Researcher: The target is an Rrf2 family transcriptional regulator from Gammaproteobacteria.

Target sequence: MQLSLYTDYSLRVLLFLGSNPGRRVTMTEIAERYGISKEHLRKVVHLLAQLDIIETFRGKNGGFVLKQSPAEINIGQLVAVTEPRAPVIDCDTQPCILTAACSLKAMLGRAEKAFYDALSEYTLADLLKHKPMQTILRVSSA

Starting nanobody, numbered sequentially along the chain: EVQLVESGGGVVQPGGSLRLSCVASRIDLSLYSIAWYRQTPGNQRDWLATILPKGRTFYADSVKGRFTVSRDNAKNTVYLQMNSLRPEDTALYYCRDFLSTYWGQGTLVTVSS

Predicted starting complex, target first:
Amino acid sequence: MQLSLYTDYSLRVLLFLGSNPGRRVTMTEIAERYGISKEHLRKVVHLLAQLDIIETFRGKNGGFVLKQSPAEINIGQLVAVTEPRAPVIDCDTQPCILTAACSLKAMLGRAEKAFYDALSEYTLADLLKHKPMQTILRVSSA
Amino acid sequence: EVQLVESGGGVVQPGGSLRLSCVASRIDLSLYSIAWYRQTPGNQRDWLATILPKGRTFYADSVKGRFTVSRDNAKNTVYLQMNSLRPEDTALYYCRDFLSTYWGQGTLVTVSS
Repeated sequence: MQLSLYTDYSLRVLLFLGSNPGRRVTMTEIAERYGISKEHLRKVVHLLAQLDIIETFRGKNGGFVLKQSPAEINIGQLVAVTEPRAPVIDCDTQPCILTAACSLKAMLGRAEKAFYDALSEYTLADLLKHKPMQTILRVSSA
Repeated sequence: EVQLVESGGGVVQPGGSLRLSCVASRIDLSLYSIAWYRQTPGNQRDWLATILPKGRTFYADSVKGRFTVSRDNAKNTVYLQMNSLRPEDTALYYCRDFLSTYWGQGTLVTVSS
């Protein structure tokens, strides 16, 4: 199973910002550190700003910072917003002799719920405790 | 879309205690991370505490040891127990899911003699 690029990039932006607290970070810095498209980052930054998770600043000294504490940011709830949601199996729009009682649909639904439930036990603060990742992501003044 | 309602504020003396409540009518709060905030006039809202769906908690340094966040799933309610209250705890208190773009009316806590 693979997360969408939108979810992946959202998590990477948050990890970068959390590893550089209080510092206005630019889209260029993130794109260059991760080697990813500014176009995709622009959409991610827009969503995070709409959700009031980051604060953006325009102009020469612009950039963005985390507006919320890392401990407020639930990973499972964030992924649920950023992942495209479609049924694992579409029994409602395709022929299925057991649509109402389909045990396969029920089993896969429980697995999907378990995936999001597991992620919902973590916050961004939990992820930021990983020191090797922080060393990689922290921007040096040198 | 979903509005959380804060209640339980009031006037207490320094050193006193108060329990705030956070209730929703349309969602199961046990599935959400809920956080408490406070705001004084002219200032930004400060994050105080978070409780995860399975009950892990996080606290700001300013309230650690004095405030406790908890939940009662039977009542679909999240609580903030505030002990050893000080005059600087006087503020309007809010609860919110971190993805919400709305703030409730809040509940006022006044700590004064």

Modeller: Every structure and binding outcome here is computed rather than measured.

Researcher: The first step is K54G in the binder's CDR2, where Lys54 lies against the target's Glu121 and forms a salt bridge with it. Is that positive, negative or null for affinity?

Modeller: Strongly negative, the prediction says, and no reliable binding arrangement emerges. Glycine gives up both charge and side-chain contact, and may make the loop floppier.

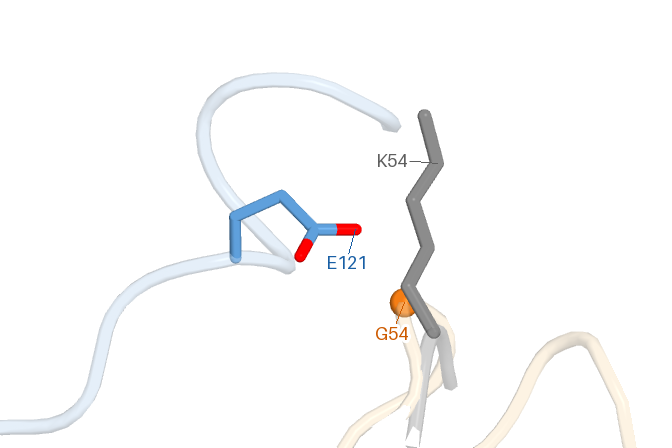
K54G beside the target's Glu121, with the old side chain gray, the new one orange and target residues blue. Each close-up shows one of several predicted models, with close polar atoms joined by dashes; some don't hold up in repeat predictions, and the text doesn't count them.

Researcher: In CDR3, Thr101 only grazes the target's Gln50. What does T101L do to the interaction?

Modeller: It is predicted to tighten it. Leu101 reaches the target's Leu51, probably adding a hydrophobic contact. This becomes the running best.

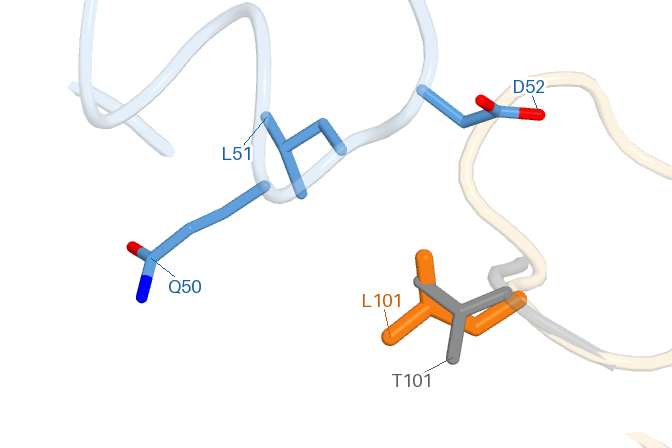
T101L near the target's Gln50, Leu51 and Asp52.

Researcher: Pro53 in CDR2 brushes the target's Asn74, Ser120 and Glu121. Is P53L an upgrade?

Modeller: No, it's a predicted downgrade. Leucine meets Ser120 and the binder's Phe58 gains contact with the target's Asp126, but the binder's Ser33 loses its hydrogen bond to Asn74. A greasy side chain may suit this polar spot poorly.

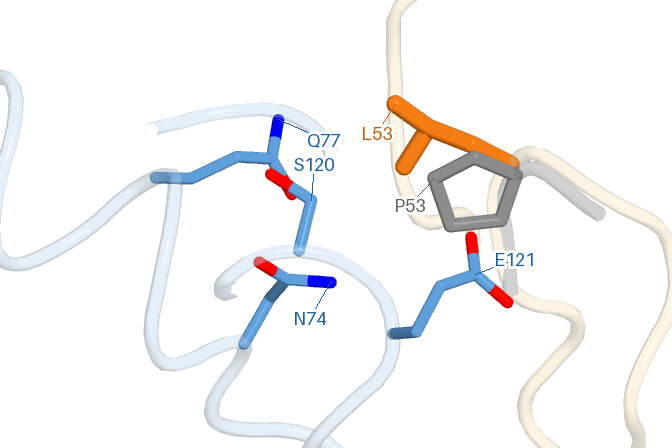
P53L among the target's Asn74, Gln77, Ser120 and Glu121.

Researcher: Rate P53A together with L99T. Pro53 has only those faint contacts, while Leu99 in CDR3 rests on the target's Leu51 and Gln77.

Modeller: Heavily negative, as modelled, with no dependable placement. Smaller, polar threonine may cover Leu51 poorly, but either mutation could be responsible.

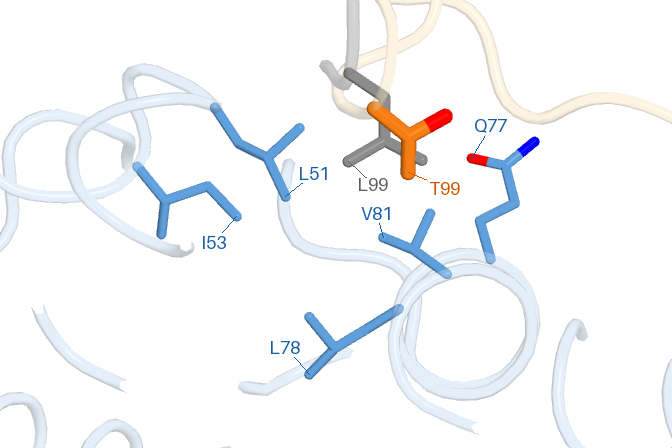
L99T near the target's Leu51, Gln77 and Val81.

Researcher: In the running best, Lys54 contacts the target's Glu121 and makes a backbone hydrogen bond with it. What does K54N do?

Modeller: It is expected to loosen binding greatly, leaving the pose uncertain. Like glycine, asparagine lacks lysine's reach and positive charge, which likely matter beside this glutamate.

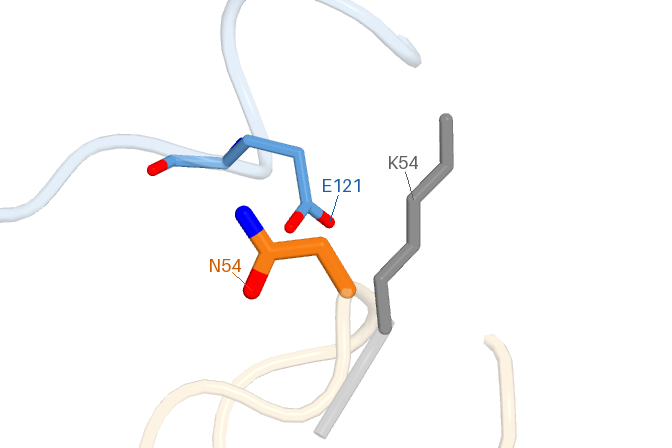
K54N laid onto the earlier design's pose, beside the target's Glu121.

Researcher: Phe58 in CDR2 sits against the target's Ala71 and Thr123. Is F58Y an upgrade?

Modeller: Yes, a predicted upgrade, and it is carried forward. Tyrosine keeps both contacts and also touches and hydrogen-bonds to the target's Asp126. The added hydroxyl probably supplies a polar partner without sacrificing the ring.

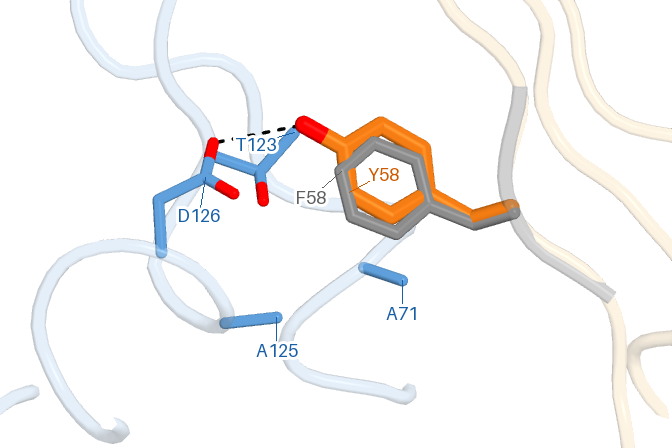
F58Y with the target's Ala71, Thr123 and Asp126.

Researcher: Leu52 in CDR2 leans on the target's Glu121 and Thr123. How do you rate L52K?

Modeller: Very negative in the prediction, with no convincing complex. Despite the nearby glutamate, this position seems to need nonpolar packing, and burying a charge is costly.

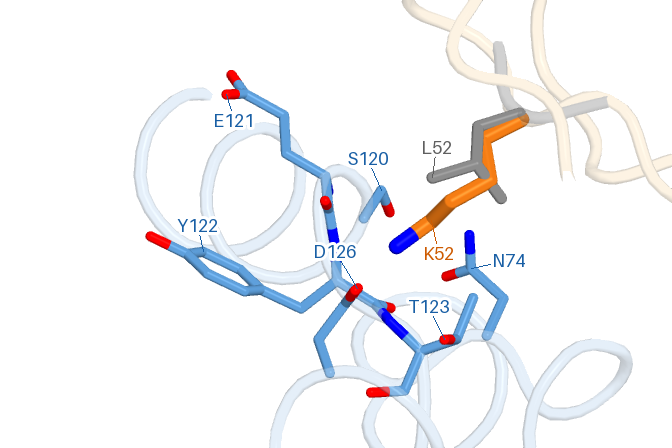
L52K laid onto the earlier design's pose, near the target's Glu121 and Thr123.

Researcher: Tyr58 now covers the target's Ala71 and Thr123 and bonds to Asp126. What does Y58R do?

Modeller: The computed interaction loosens sharply, and the binder finds no clear seat. Arginine could in principle pair with aspartate, but probably cannot replace the ring that phenylalanine and tyrosine share.

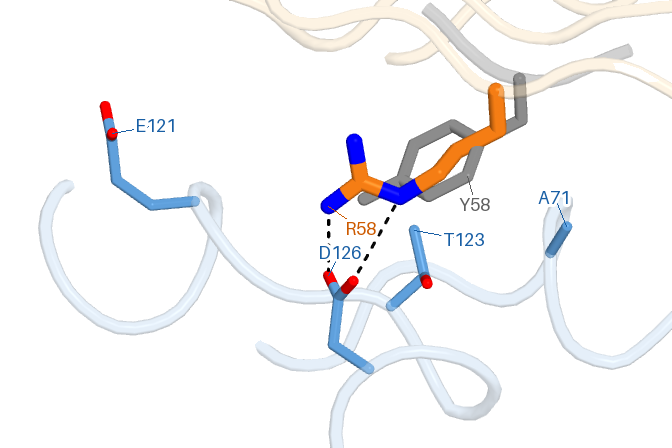
Y58R near the target's Ala71, Thr123 and Asp126.

Researcher: In CDR1, Tyr32 skims the target's Gln77. Ser33 touches and hydrogen-bonds to the target's Asn74, with a backbone bond to Gln77. Is Y32L plus S33L an upgrade?

Modeller: No, a large predicted downgrade, without a trustworthy pose. Leucine at 33 lacks serine's hydroxyl and may crowd Asn74, though the two effects can't be separated.

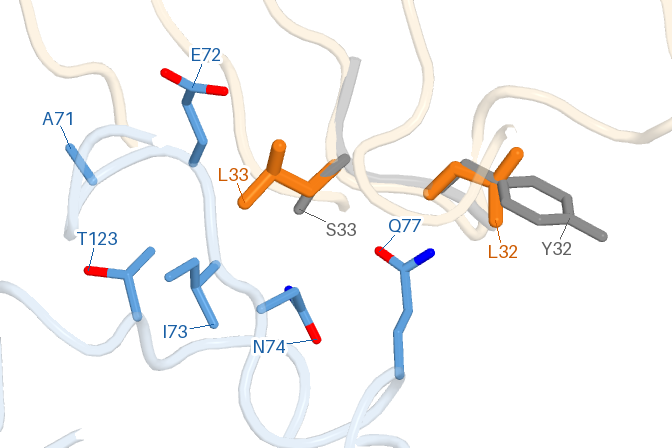
S33L and Y32L near the target's Asn74 and Gln77.

Researcher: Rate L99F, at the leucine resting on the target's Leu51 and Gln77.

Modeller: Strongly negative, by prediction, and the docking becomes uncertain. Phenylalanine is also hydrophobic, so its size or flat shape is the likelier problem.

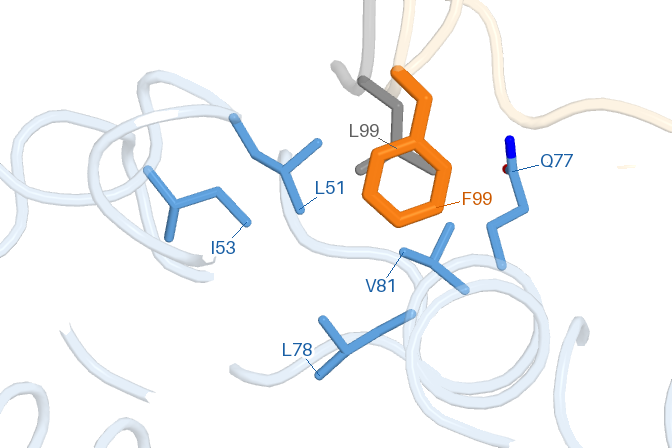
L99F near the target's Leu51, Gln77 and Leu78.

Researcher: Phe98 in CDR3 nestles among the target's Ile53, Gln68, Glu72, Ile73, Asn74, Gln77 and Leu78, with a backbone hydrogen bond to Gln68. What does F98L do?

Modeller: It is predicted to loosen binding severely, and no credible arrangement remains. Leucine probably cannot fill the space the broad ring occupies.

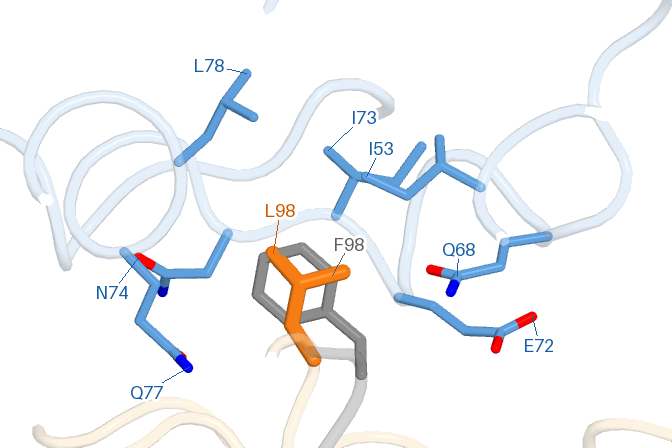
F98L among the target's Ile53, Ile73, Gln77 and Leu78.

Researcher: Is F98I with L99I an upgrade? It replaces that same ring and the leucine against the target's Leu51 and Gln77.

Modeller: No, a steep modelled downgrade, with no settled pose. Losing the ring could suffice, judging by F98L, so isoleucine's effect at 99 remains unknown.

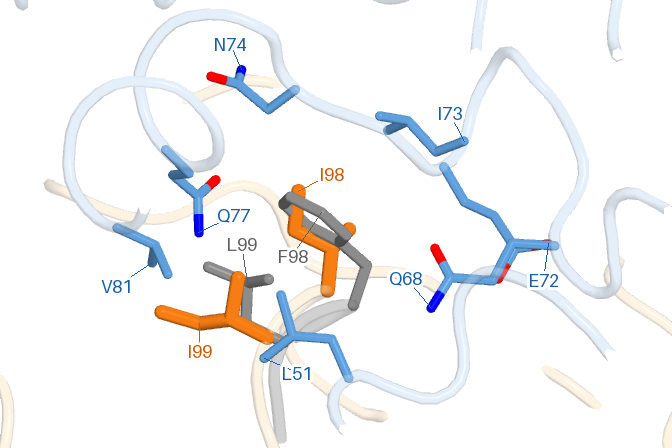
F98I and L99I near the target's Leu51, Ile73 and Gln77.

Researcher: In the running best, Leu101 only lightly touches the target's Gln50, Leu51 and Asp52. Rate L101I.

Modeller: Null, most likely, in the prediction, so leucine stays. Isoleucine just brushes Gln50, while the binder's Lys54 trades its salt bridge with the target's Glu121 for a backbone hydrogen bond. This peripheral position seems to tolerate either shape.

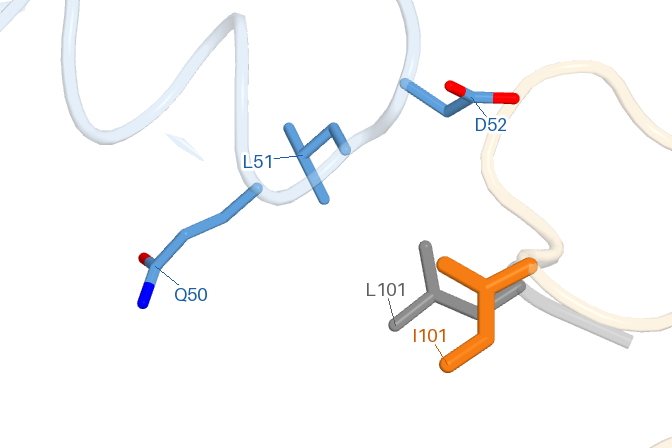
L101I near the target's Gln50, Leu51 and Asp52.

Researcher: Back to Phe98, in its pocket between the target's Ile53 and Leu78. What does F98M do?

Modeller: It greatly loosens the predicted interaction. Methionine keeps the backbone bond to Gln68 and touches Ile73, Gln77 and Leu78, but no longer fills out against Ile53, Glu72 or Asn74. The binder's Asp97 and Leu99 lose Gln77, and its Trp47 loses Glu72. Gains elsewhere, including a salt bridge from the binder's Arg96 to the target's Asp52, apparently cannot make up for the ring.

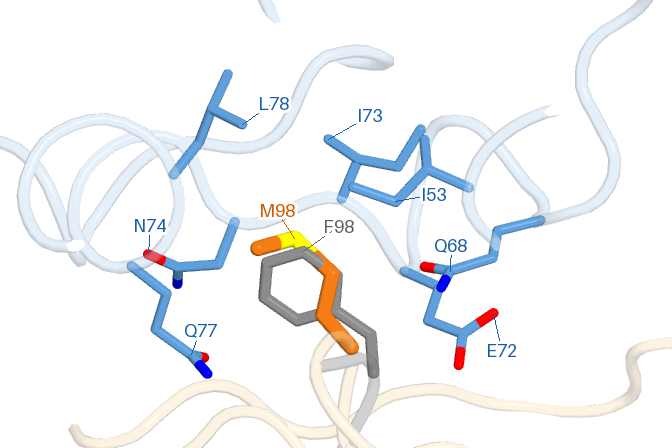
F98M among the target's Ile53, Gln68, Ile73, Gln77 and Leu78.

Researcher: Pro53 makes glancing contact with the target's Asn74 and Ser120. Is P53Q an upgrade?

Modeller: Yes, a predicted upgrade, and the new running best. Glutamine hydrogen-bonds to the target's Asn74 and Gln77. Its amide probably complements theirs in a way leucine cannot.

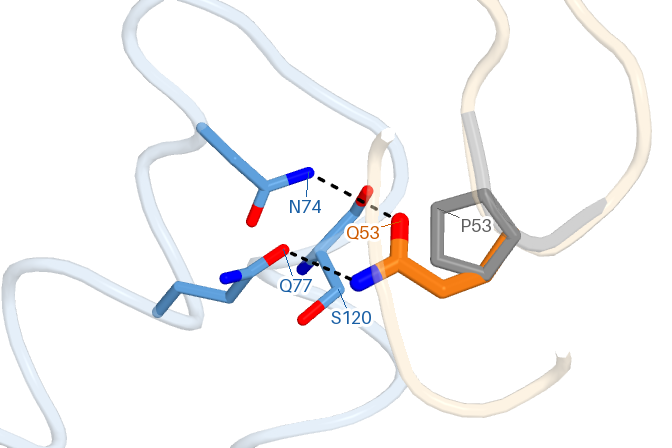
P53Q with the target's Asn74, Gln77 and Ser120.

Researcher: Rate L31R with D97P. Leu31 in CDR1 grazes the target's Gln77, and Asp97 in CDR3 hydrogen-bonds to it.

Modeller: Positive, as predicted, and both are kept. Arg31 still only grazes Gln77, and Pro97 has no lasting target contact. Elsewhere in the binder, Tyr32 settles against Gln77, Ser33 gains a hydrogen bond to it, and Arg96 forms a salt bridge with the target's Asp52, while Phe98 loses the target's Gln68 and Leu78. The benefit looks indirect, perhaps through loop shape, and neither mutation can be credited alone.

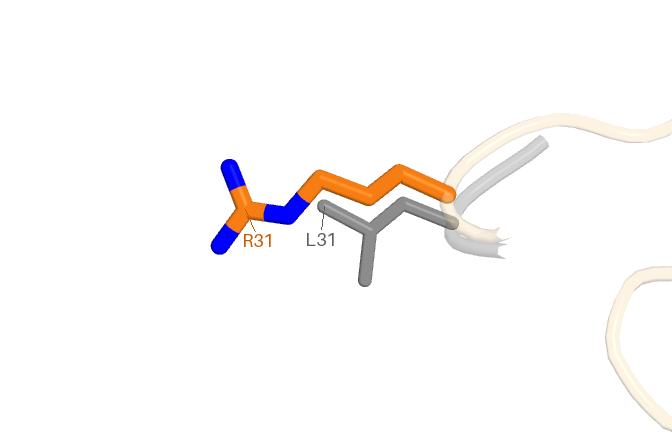
L31R, with no target residue close enough to be drawn.

Researcher: Which design is best overall?

Modeller: The one carrying L31R, P53Q, F58Y, D97P and T101L. It is predicted to bind far better than the start, with a confidently modelled interface.

Final sequence: EVQLVESGGGVVQPGGSLRLSCVASRIDLSRYSIAWYRQTPGNQRDWLATILQKGRTYYADSVKGRFTVSRDNAKNTVYLQMNSLRPEDTALYYCRPFLSLYWGQGTLVTVSS

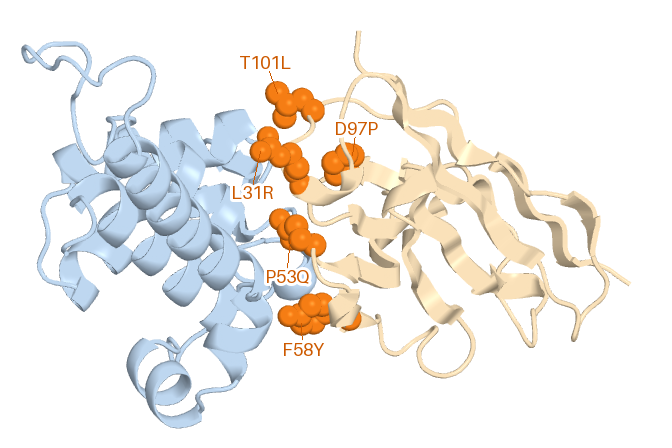
The final complex, with the target pale blue, the binder pale orange and side chains that differ from the start as orange spheres.

Researcher: What does this target want from a binder?

Modeller: The predictions favor an aromatic ring at binder position 98, against the target's Ile53 and Ile73, with leucine at 99 and leucine or isoleucine at 101 on the Leu51 side. The target's Asn74 and Gln77 suit hydrogen-bonding partners such as Ser33 and Gln53.

Around the target's Glu121, Thr123 and Asp126, they favor nonpolar Leu52, long, positive Lys54, and Tyr58 with both ring and hydroxyl. The binder's Tyr37, Trp47 and Arg56 also contact the target, though no step varies them.

They argue against replacing the rings at 58 or 98 with nonaromatic side chains, shortening Lys54, or putting lysine at 52, leucine at 53 or phenylalanine at 99. A nearby acidic residue alone is a poor reason to add a positive charge where the existing side chain already fits.